# Substitutions in a minibinder for bacterial gluconokinase

Target, bacterial gluconokinase: MIVVLMGVTGSGKTTVGRALAGQLGWTFCDADDYHPAANVEKMHRGIPLTDEDRKPWLERLSRVLDDATARGESLVLACSALKHVYQEYLRHHGDAVRYACLCGSPELIAARLSARHGHFMNPSLLASQLEILDPPDDAIRVDVTGTPGEIAREIRGKLGL

Starting minibinder: QRETKKERNIRKMIYLIYYLVKILGMSLDDAYALAAKFANQYDWLSEKEQREARRIAYERYLQ

Backbone model:
């Protein structure tokens, strides 16, 4: 089984993802670790990635999921930005892929986005980040209030794990 | 528990309006005009749905 955690840029996905994987005894993967160096540089500069920039990244992610599936292994994948078309690309590994959206109030999300980009985030960059965050219709919604362990337990409850 | 695509896009616009007003200090009218520009660019919402997002942002988070 593969659980994909989605949410705005901040500390929640990685921290919650590690807690969830630890509670389940599963592998944790951070999708950002699989970006080619050119993409990492663009993201450091605040430049939005194109679909062409994402192709080699998606190929690496697909290989990670294929390898886990071939071994009969389960994993938690943290992914900050995953368009609907990319979600369908990853779903070719069968119905074993489940999505959780780490949601919060406008106040909490604004604070987390501001902290990631220093004093404030450029409106154009913020709009692009919100566009990229497009969880599928069957994603569970998870309130990010509480500790990473509490949030991980909520995810498990909603997914029957 | 499921959120429709419309509900997600309304929430995105609410987040953008809230940020522009509270963090960047814009007036609601100016924040809405800018947020609507991005919503149109990304085809998030119809004009009616954009007005709904503005109303919710004001009534729930900005008054």
């Amino acid at each position: 089984m593969i659980v994909v955690l989605m949410g705005v840029t901040g500390s929640g996905k990685t921290t919650v993802g590690r807690a969830l994987a630890g509670q389940l005894g599963w592998t944790f993967c951070d999708a950002d670790d699989y970006h080619p160096a050119a993409n990492v540089e663009k993201m450091h500069r605040g430049i939005p990635l194109t679909d062409e920039d994402r192709k080699p990244w998606l190929e690496r992610l697909s290989r990670v999921l294929d390898d886990a599936t071939a071994r009969g292994e389960s994993l938690v994948l943290a992914c900050s930005a995953l368009k609907h078309v990319y979600q369908e690309y990853l779903r070719h590994h069968g119905d074993a892929v489940r999505y959780a959206c780490l949601c919060g109030s406008p106040e909490l999300i604004a604070a987390r986005l501001s902290a990631r980009h220093g004093h404030f985030m450029n409106p154009s960059l913020l709009a692009s980040q919100l566009e990229i965050l497009d969880p599928p219709d069957d994603a569970i919604r998870v309130d990010v209030t509480g500790t990473p362990g509490e949030i991980a337990r909520e995810i498990r409850g909603k997914l029957g794990l | 528990q499921r959120e429709t695509k419309k509900e997600r896009n309304i929430r995105k616009m609410i987040y953008l309006i809230y940020y522009l007003v509270k963090i960047l200090g814009m007036s609601l009218d100016d924040a809405y005009a800018l947020a609507a520009k991005f919503a149109n660019q990304y085809d998030w919402l119809s004009e009616k749905e954009q007005r709904e997002a503005r109303r919710i942002a004001y009534e729930r988070y900005l008054q």

All structures and binding changes here are computational predictions, unconfirmed by measurement.

## Candidate 1

Which is predicted to bind more strongly, the starting design or a candidate with R to Q at position 11, K to I at 12, Y to L at 15 and Y to L at 19?

Result: The starting design, by far, so it remains the current lead. The candidate has no reliable pose. The substitutions remove first-helix side chains that hydrogen-bond to the target's backbone: K12 to L130 and L133, Y15 to G104, and Y19 to M121. Those losses may matter, but none is tested separately here.

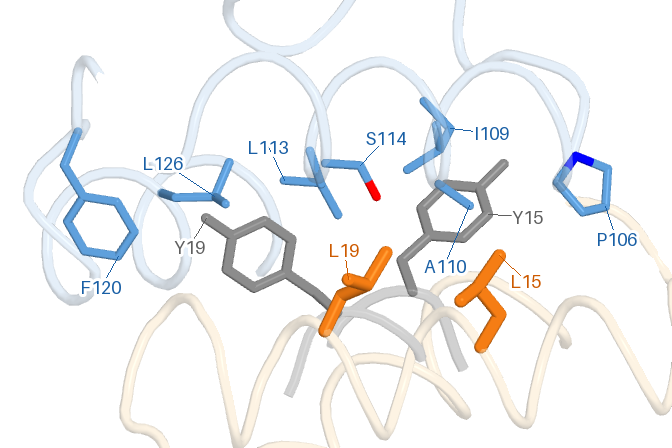
Y to L at binder positions 15 and 19 near target P106, I109 and L126, with old side chains gray, new ones orange and target residues blue. Throughout, dashed lines are the polar contacts of just the one model drawn; the description keeps to bonds found in a majority of the models.

## Candidate 2

Would Y to R at position 18, L to E at 20, L to F at 34 and Y to T at 42 be worth keeping?

Result: No, predicted binding declines sharply, and the placement becomes uncertain. In the current lead, Y18 rests on target P106, E107 and A110, both leucines meet target P123, and Y42 covers target A127, S128 and E131. Putting charges against largely nonpolar patches and removing rings could each contribute.

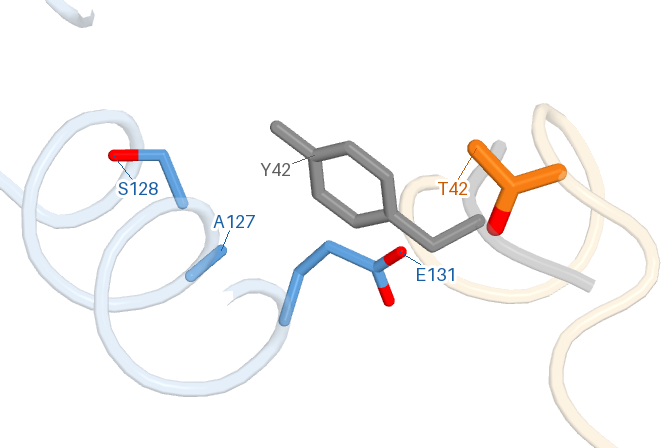
Y to T at binder position 42, overlaid on the earlier pose, near target A127, S128 and E131.

## Candidate 3

Do E to V at position 3, K to E at 5, L to N at 16 and F to Y at 38 improve or worsen binding?

Result: They greatly worsen predicted binding, leaving no dependable pose. Binder E3 can no longer pair with target R141, and position 5 turns acidic near target D134 and D137. Polar groups also arrive where L16 meets target L126 and F38 meets target P123, S124 and A127. The individual effects cannot be separated.

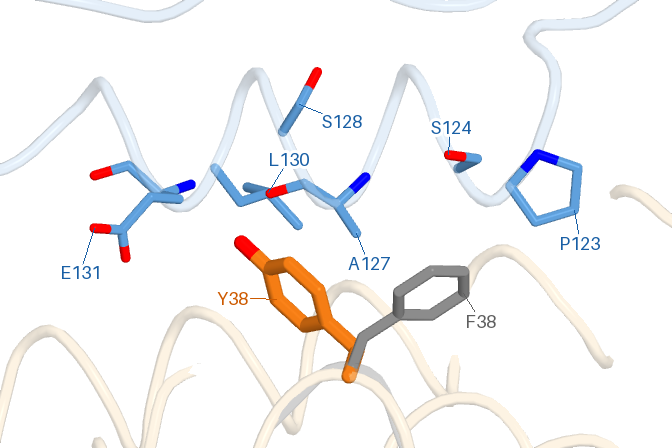
F to Y at binder position 38, overlaid on the earlier pose, near target P123, S124 and A127.

## Candidate 4

How does Y to L at position 15, alone, rank against the current lead?

Result: The current lead is predicted to bind more strongly. Its Y15 lies against target P106, I109 and L130 and hydrogen-bonds to the backbone of G104. Leucine is shorter and has no hydroxyl, which may be costly with these neighboring residues, though the candidate's pose is too uncertain to tell.

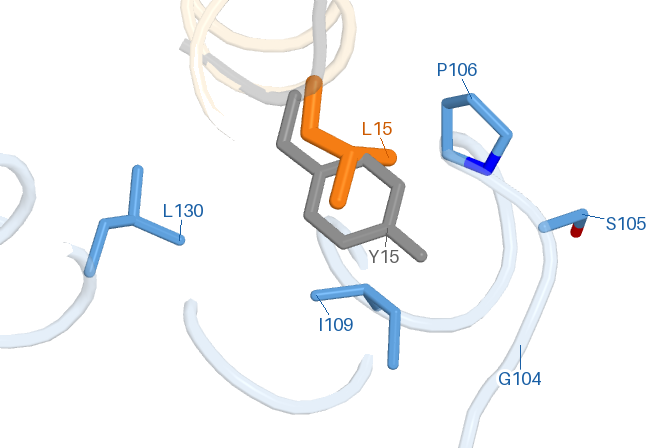
Y to L at binder position 15, overlaid on the earlier pose, near target G104, P106, I109 and L130.

## Candidate 5

Would L to K at position 16, Y to V at 18, Y to F at 19 and F to M at 38 be worth adopting?

Result: No, computed binding falls steeply, and no pose is trustworthy. Lysine brings a charge to the contact with target L126, phenylalanine lacks the hydroxyl for bonding to target M121, and positions 18 and 38 lose their rings. Any of these could be responsible.

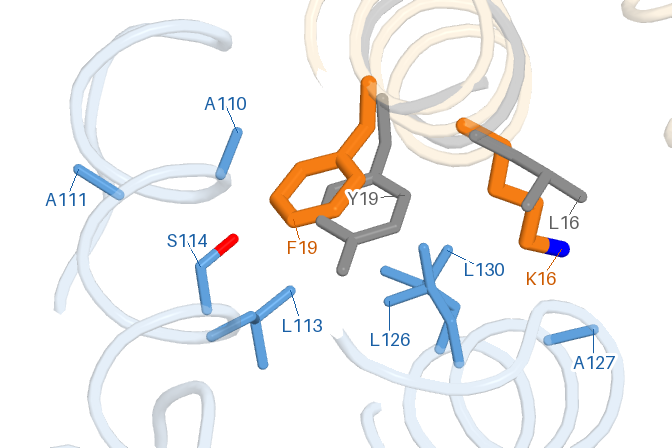
Y to F at binder position 19 and L to K at 16, overlaid on the earlier pose, near target A110, L113 and L126.

## Candidate 6

Does E to Q at position 3 help or hurt binding?

Result: It hurts predicted binding badly, and the placement becomes unreliable. Binder E3, early in the first helix, forms a salt bridge with target R141. Glutamine keeps the size but drops the charge. Losing that attraction may matter in this design, but the contacts do not establish why the fall is so large.

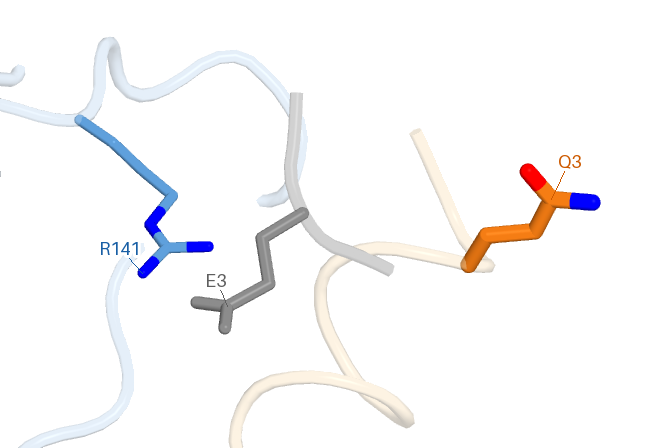
E to Q at binder position 3, overlaid on the earlier pose, near target R141.

## Candidate 7

Which is expected to bind more strongly, the current lead or a candidate with Y to R at position 42?

Result: The current lead. In the second helix, Y42 lies across target A127, S128 and E131. Arginine still touches A127 and E131, adding a hydrogen bond to S128 and a salt bridge with E131, while binder K12 loses its bond to the backbone of target L130. A flat ring seems to suit this surface better than a flexible charged chain, perhaps because water competes for exposed polar contacts.

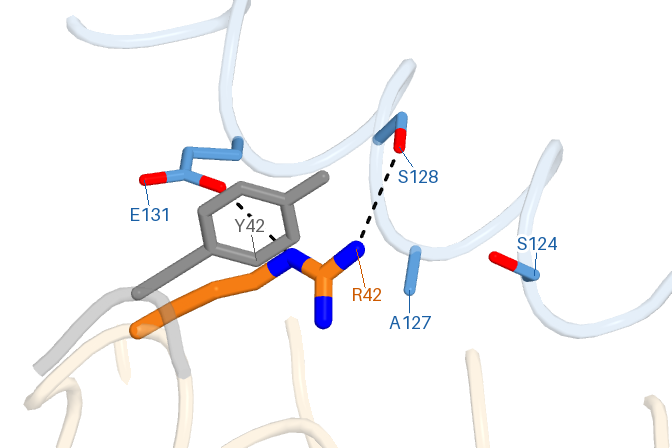
Y to R at binder position 42, near target A127, S128 and E131.

## Candidate 8

Would L to M at position 20 be worth keeping?

Result: Yes, predicted binding improves, and this becomes the current lead. Both side chains rest on target P123, but unbranched methionine may fit the proline ring more easily. Binder Y15 now reaches target V8, and binder L16 reaches target A127. Binder R8 loses its bonds to target P135 and D137, and binder E3 loses its salt bridge with target R141. That bridge is apparently dispensable, so it does not fully explain candidate 6.

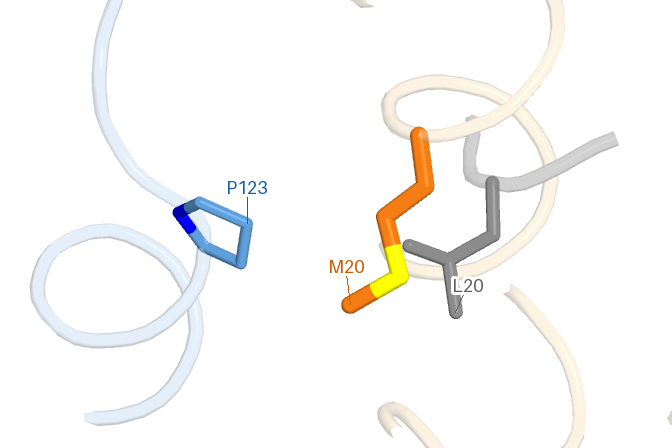
L to M at binder position 20, near target P123.

## Candidate 9

Do Y to I at position 15, Y to H at 19, L to E at 24 and Y to R at 61 improve or worsen binding?

Result: They worsen it greatly in the prediction, which finds no reliable pose. The lost tyrosines cover target V8, P106, E107, I109, L113 and L126, among others, and glutamate replaces a leucine resting on target P123. Reduced nonpolar contact is a plausible shared cause.

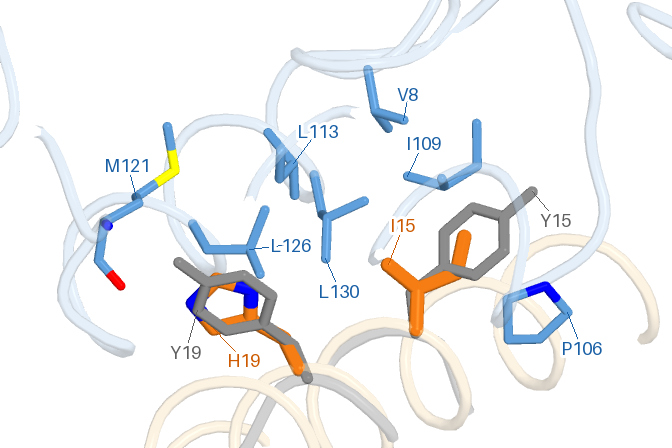
Y to I at binder position 15 and Y to H at 19, overlaid on the earlier pose, near target P106, I109, M121 and L126.

## Candidate 10

How does L to M at position 24 rank against the current lead?

Result: They look equivalent in predicted binding, so leucine stays. At the end of the first helix, methionine keeps the contact with target P123 and adds F120. Binder R8 regains its bonds to target P135 and D137, while binder Y15 loses target V8. Either nonpolar side chain seems adequate here.

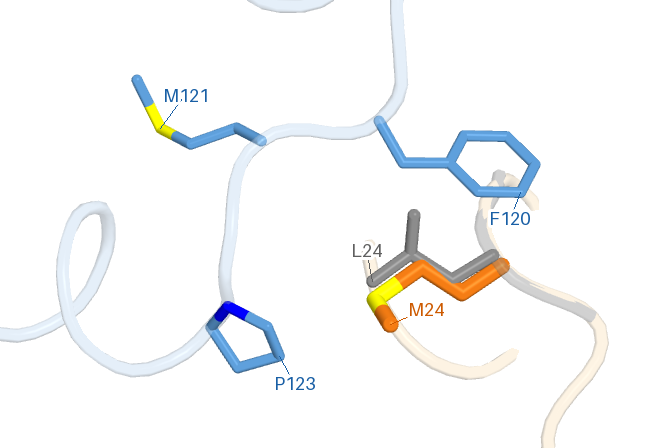
L to M at binder position 24, with the old binder overlaid on the new pose, near target F120 and P123.

## Candidate 11

Would Y to H at position 19, alone, be worth adopting?

Result: No, modelled binding declines. Histidine preserves the hydrogen bond to the backbone of target M121 and still touches L126, but it no longer lies against L113 or M121. Binder E3 regains its salt bridge with target R141, without making up the difference. Tyrosine's larger, less polar ring probably matters in addition to its hydrogen bond.

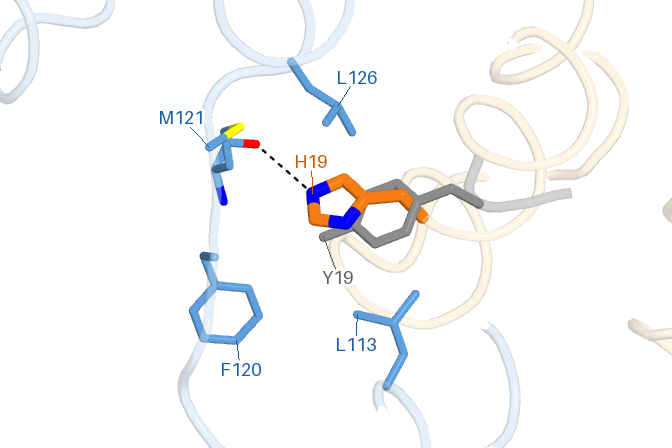
Y to H at binder position 19, near target L113, M121 and L126.

## Candidate 12

Do Q to S at position 1, S to T at 27, Y to F at 32 and R to K at 60 help or hurt binding?

Result: They help predicted binding, and all carry forward into the current lead. Position 1 only grazes target R141 before and after, positions 27 and 32 make no lasting target contact, and position 60 gives up a faint touch on target E107. The contacts do not explain the gain.

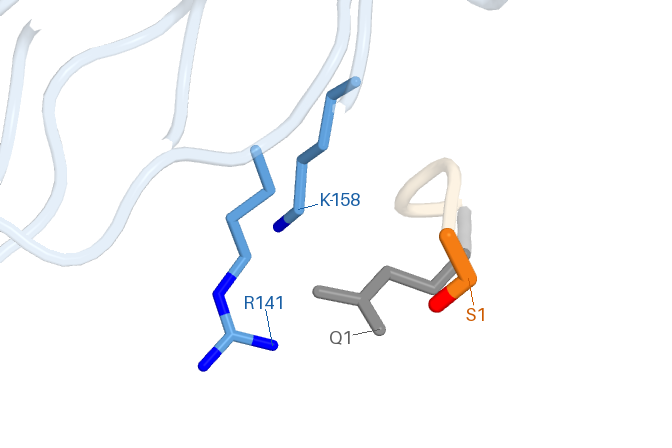
Q to S at binder position 1, near target R141 and K158.

## Candidate 13

Which is predicted to bind more strongly, the current lead or a candidate with K to R at position 5, R to E at 8, K to V at 12 and L to P at 16?

Result: The current lead, by a wide margin. The candidate cannot be placed reliably. Position 8 now carries the same charge as its former partner, target D134, and valine cannot supply K12's bonds to the target backbone. Proline may also distort the first helix where L16 meets target L126, A127 and L130.

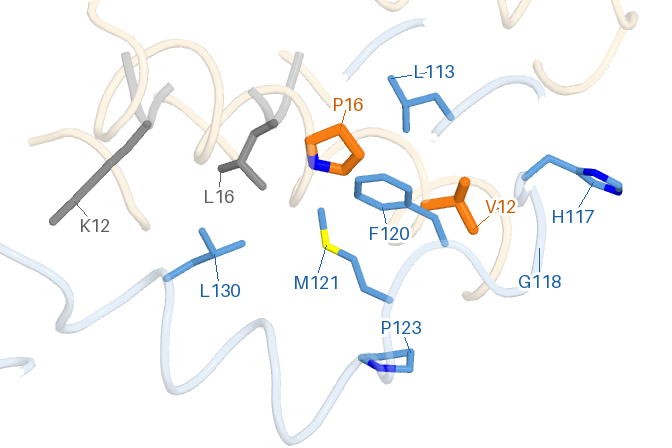
L to P at binder position 16 and K to V at 12, with target F120, M121, P123 and L130.

## Candidate 14

Would R to K at position 2, R to M at 8, R to E at 11 and Y to L at 15 be worth keeping?

Result: Yes, predicted binding improves, and this becomes the current lead. Binder R11 sits near the like charge of target R141, whereas E11 forms a salt bridge with it. M8 keeps contact with target P135 without arginine's polar bonds, K2 leaves target D138, and binder S1 gains a backbone hydrogen bond to target D137. L15 retains target P106 and I109 but loses G104 and L130.

The charge reversal is an appealing explanation, though it is not tested alone. Since L15 fares worse in candidate 4, its effect may depend on context, or the other substitutions may outweigh its cost.

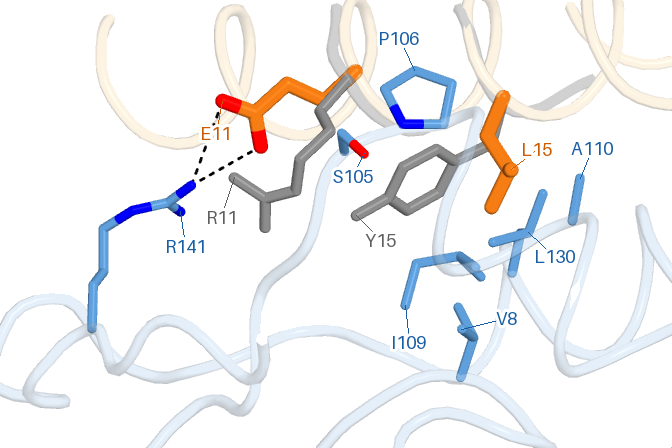
Y to L at binder position 15 and R to E at 11, near target P106, I109 and R141.

## Candidate 15

Do S to Q at position 1, L to Y at 15, Y to K at 42 and Y to F at 61 improve or worsen binding?

Result: They worsen computed binding greatly, even though Y15 recovers its bond to target G104 and F61 keeps target P106 and E107. Q1 touches target D137 without the earlier hydrogen bond. K42 retains only target E131, abandoning A127 and S128, and binder W44 loses its hydrogen bond to E131. Weakening this patch would fit candidate 7, but the blame cannot be assigned.

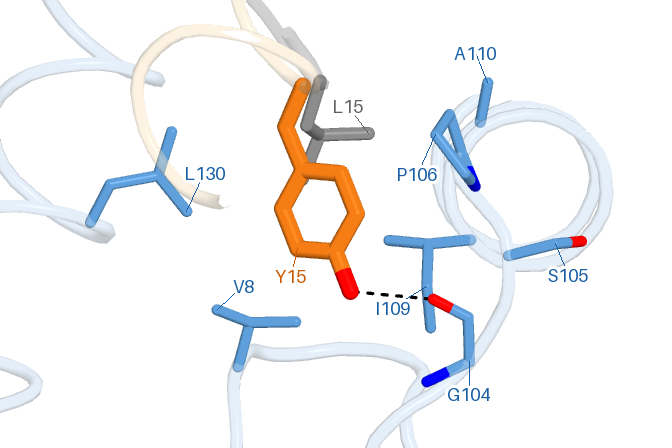
L to Y at binder position 15, near target G104, P106 and L130.

## Candidate 16

How do E to D at position 11, L to V at 16, Y to M at 19 and L to E at 24 rank against the current lead?

Result: The current lead is predicted to bind more strongly. D11 preserves the salt bridge with target R141, but the shorter V16 only brushes target L126. M19 keeps target A110, L113 and L126 while losing M121 and its hydrogen bond. E24 loses target P123, and binder I23 loses target F120. Together these suggest a looser fit on the nonpolar patch.

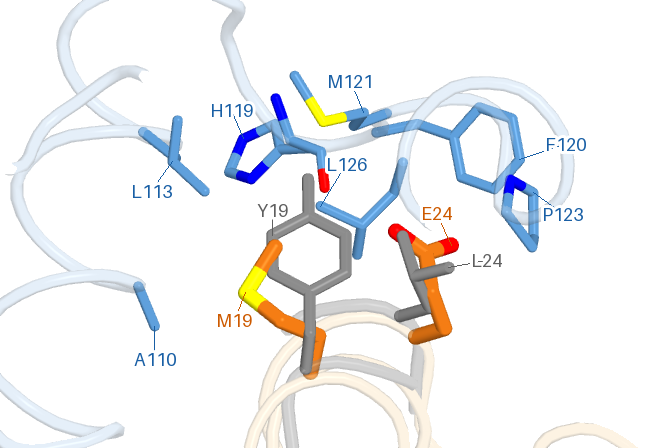
Y to M at binder position 19 and L to E at 24, near target F120, M121, P123 and L126.

## The best design

Candidate 14, which includes the substitutions from candidates 8 and 12, is predicted to bind far better than the starting design, with a confidently modelled interface.

Its sequence: SKETKKEMNIEKMILLIYYMVKILGMTLDDAFALAAKFANQYDWLSEKEQREARRIAYEKYLQ

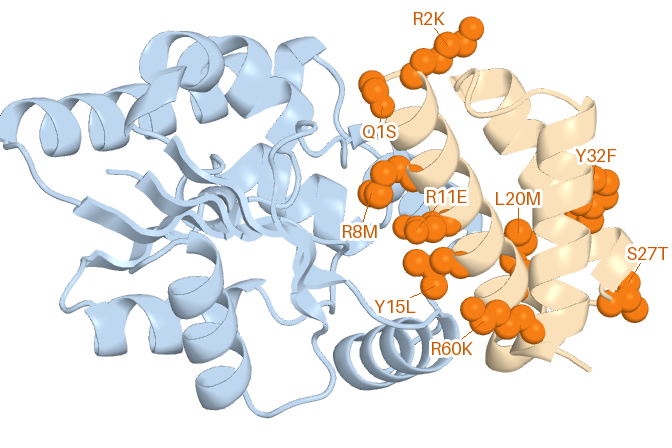
The final complex, with the target pale blue, the binder pale orange and side chains that differ from the start as orange spheres.

## What this target wants

The predictions favor a first helix with nonpolar side chains and aromatic rings facing the target. Binder I14, L15, Y18 and the third helix's Y61 surround target P106, while L16 meets target L126. Binder M20, L24, L34 and F38 gather around target P123, with methionine preferred to leucine at 20 and either acceptable at 24.

Single substitutions support tyrosine at 19, which combines nonpolar contact with a bond to target M121, and at 42, which joins W44 over target A127 and E131. Position 15 is less settled, since leucine loses alone but belongs to the best design.

Among polar contacts, the favored design keeps K12 bonded to the backbone of target L130 and L133, K5 paired with target D134, and an acid at 11 facing target R141. It also retains E3, whose replacement is costly in the starting design for unclear reasons.

The predictions discourage a smaller side chain at 19 or a basic one at 42. On weaker evidence from grouped substitutions, they also discourage charges at 16, 20 or 24, proline within the first helix, and removing K12.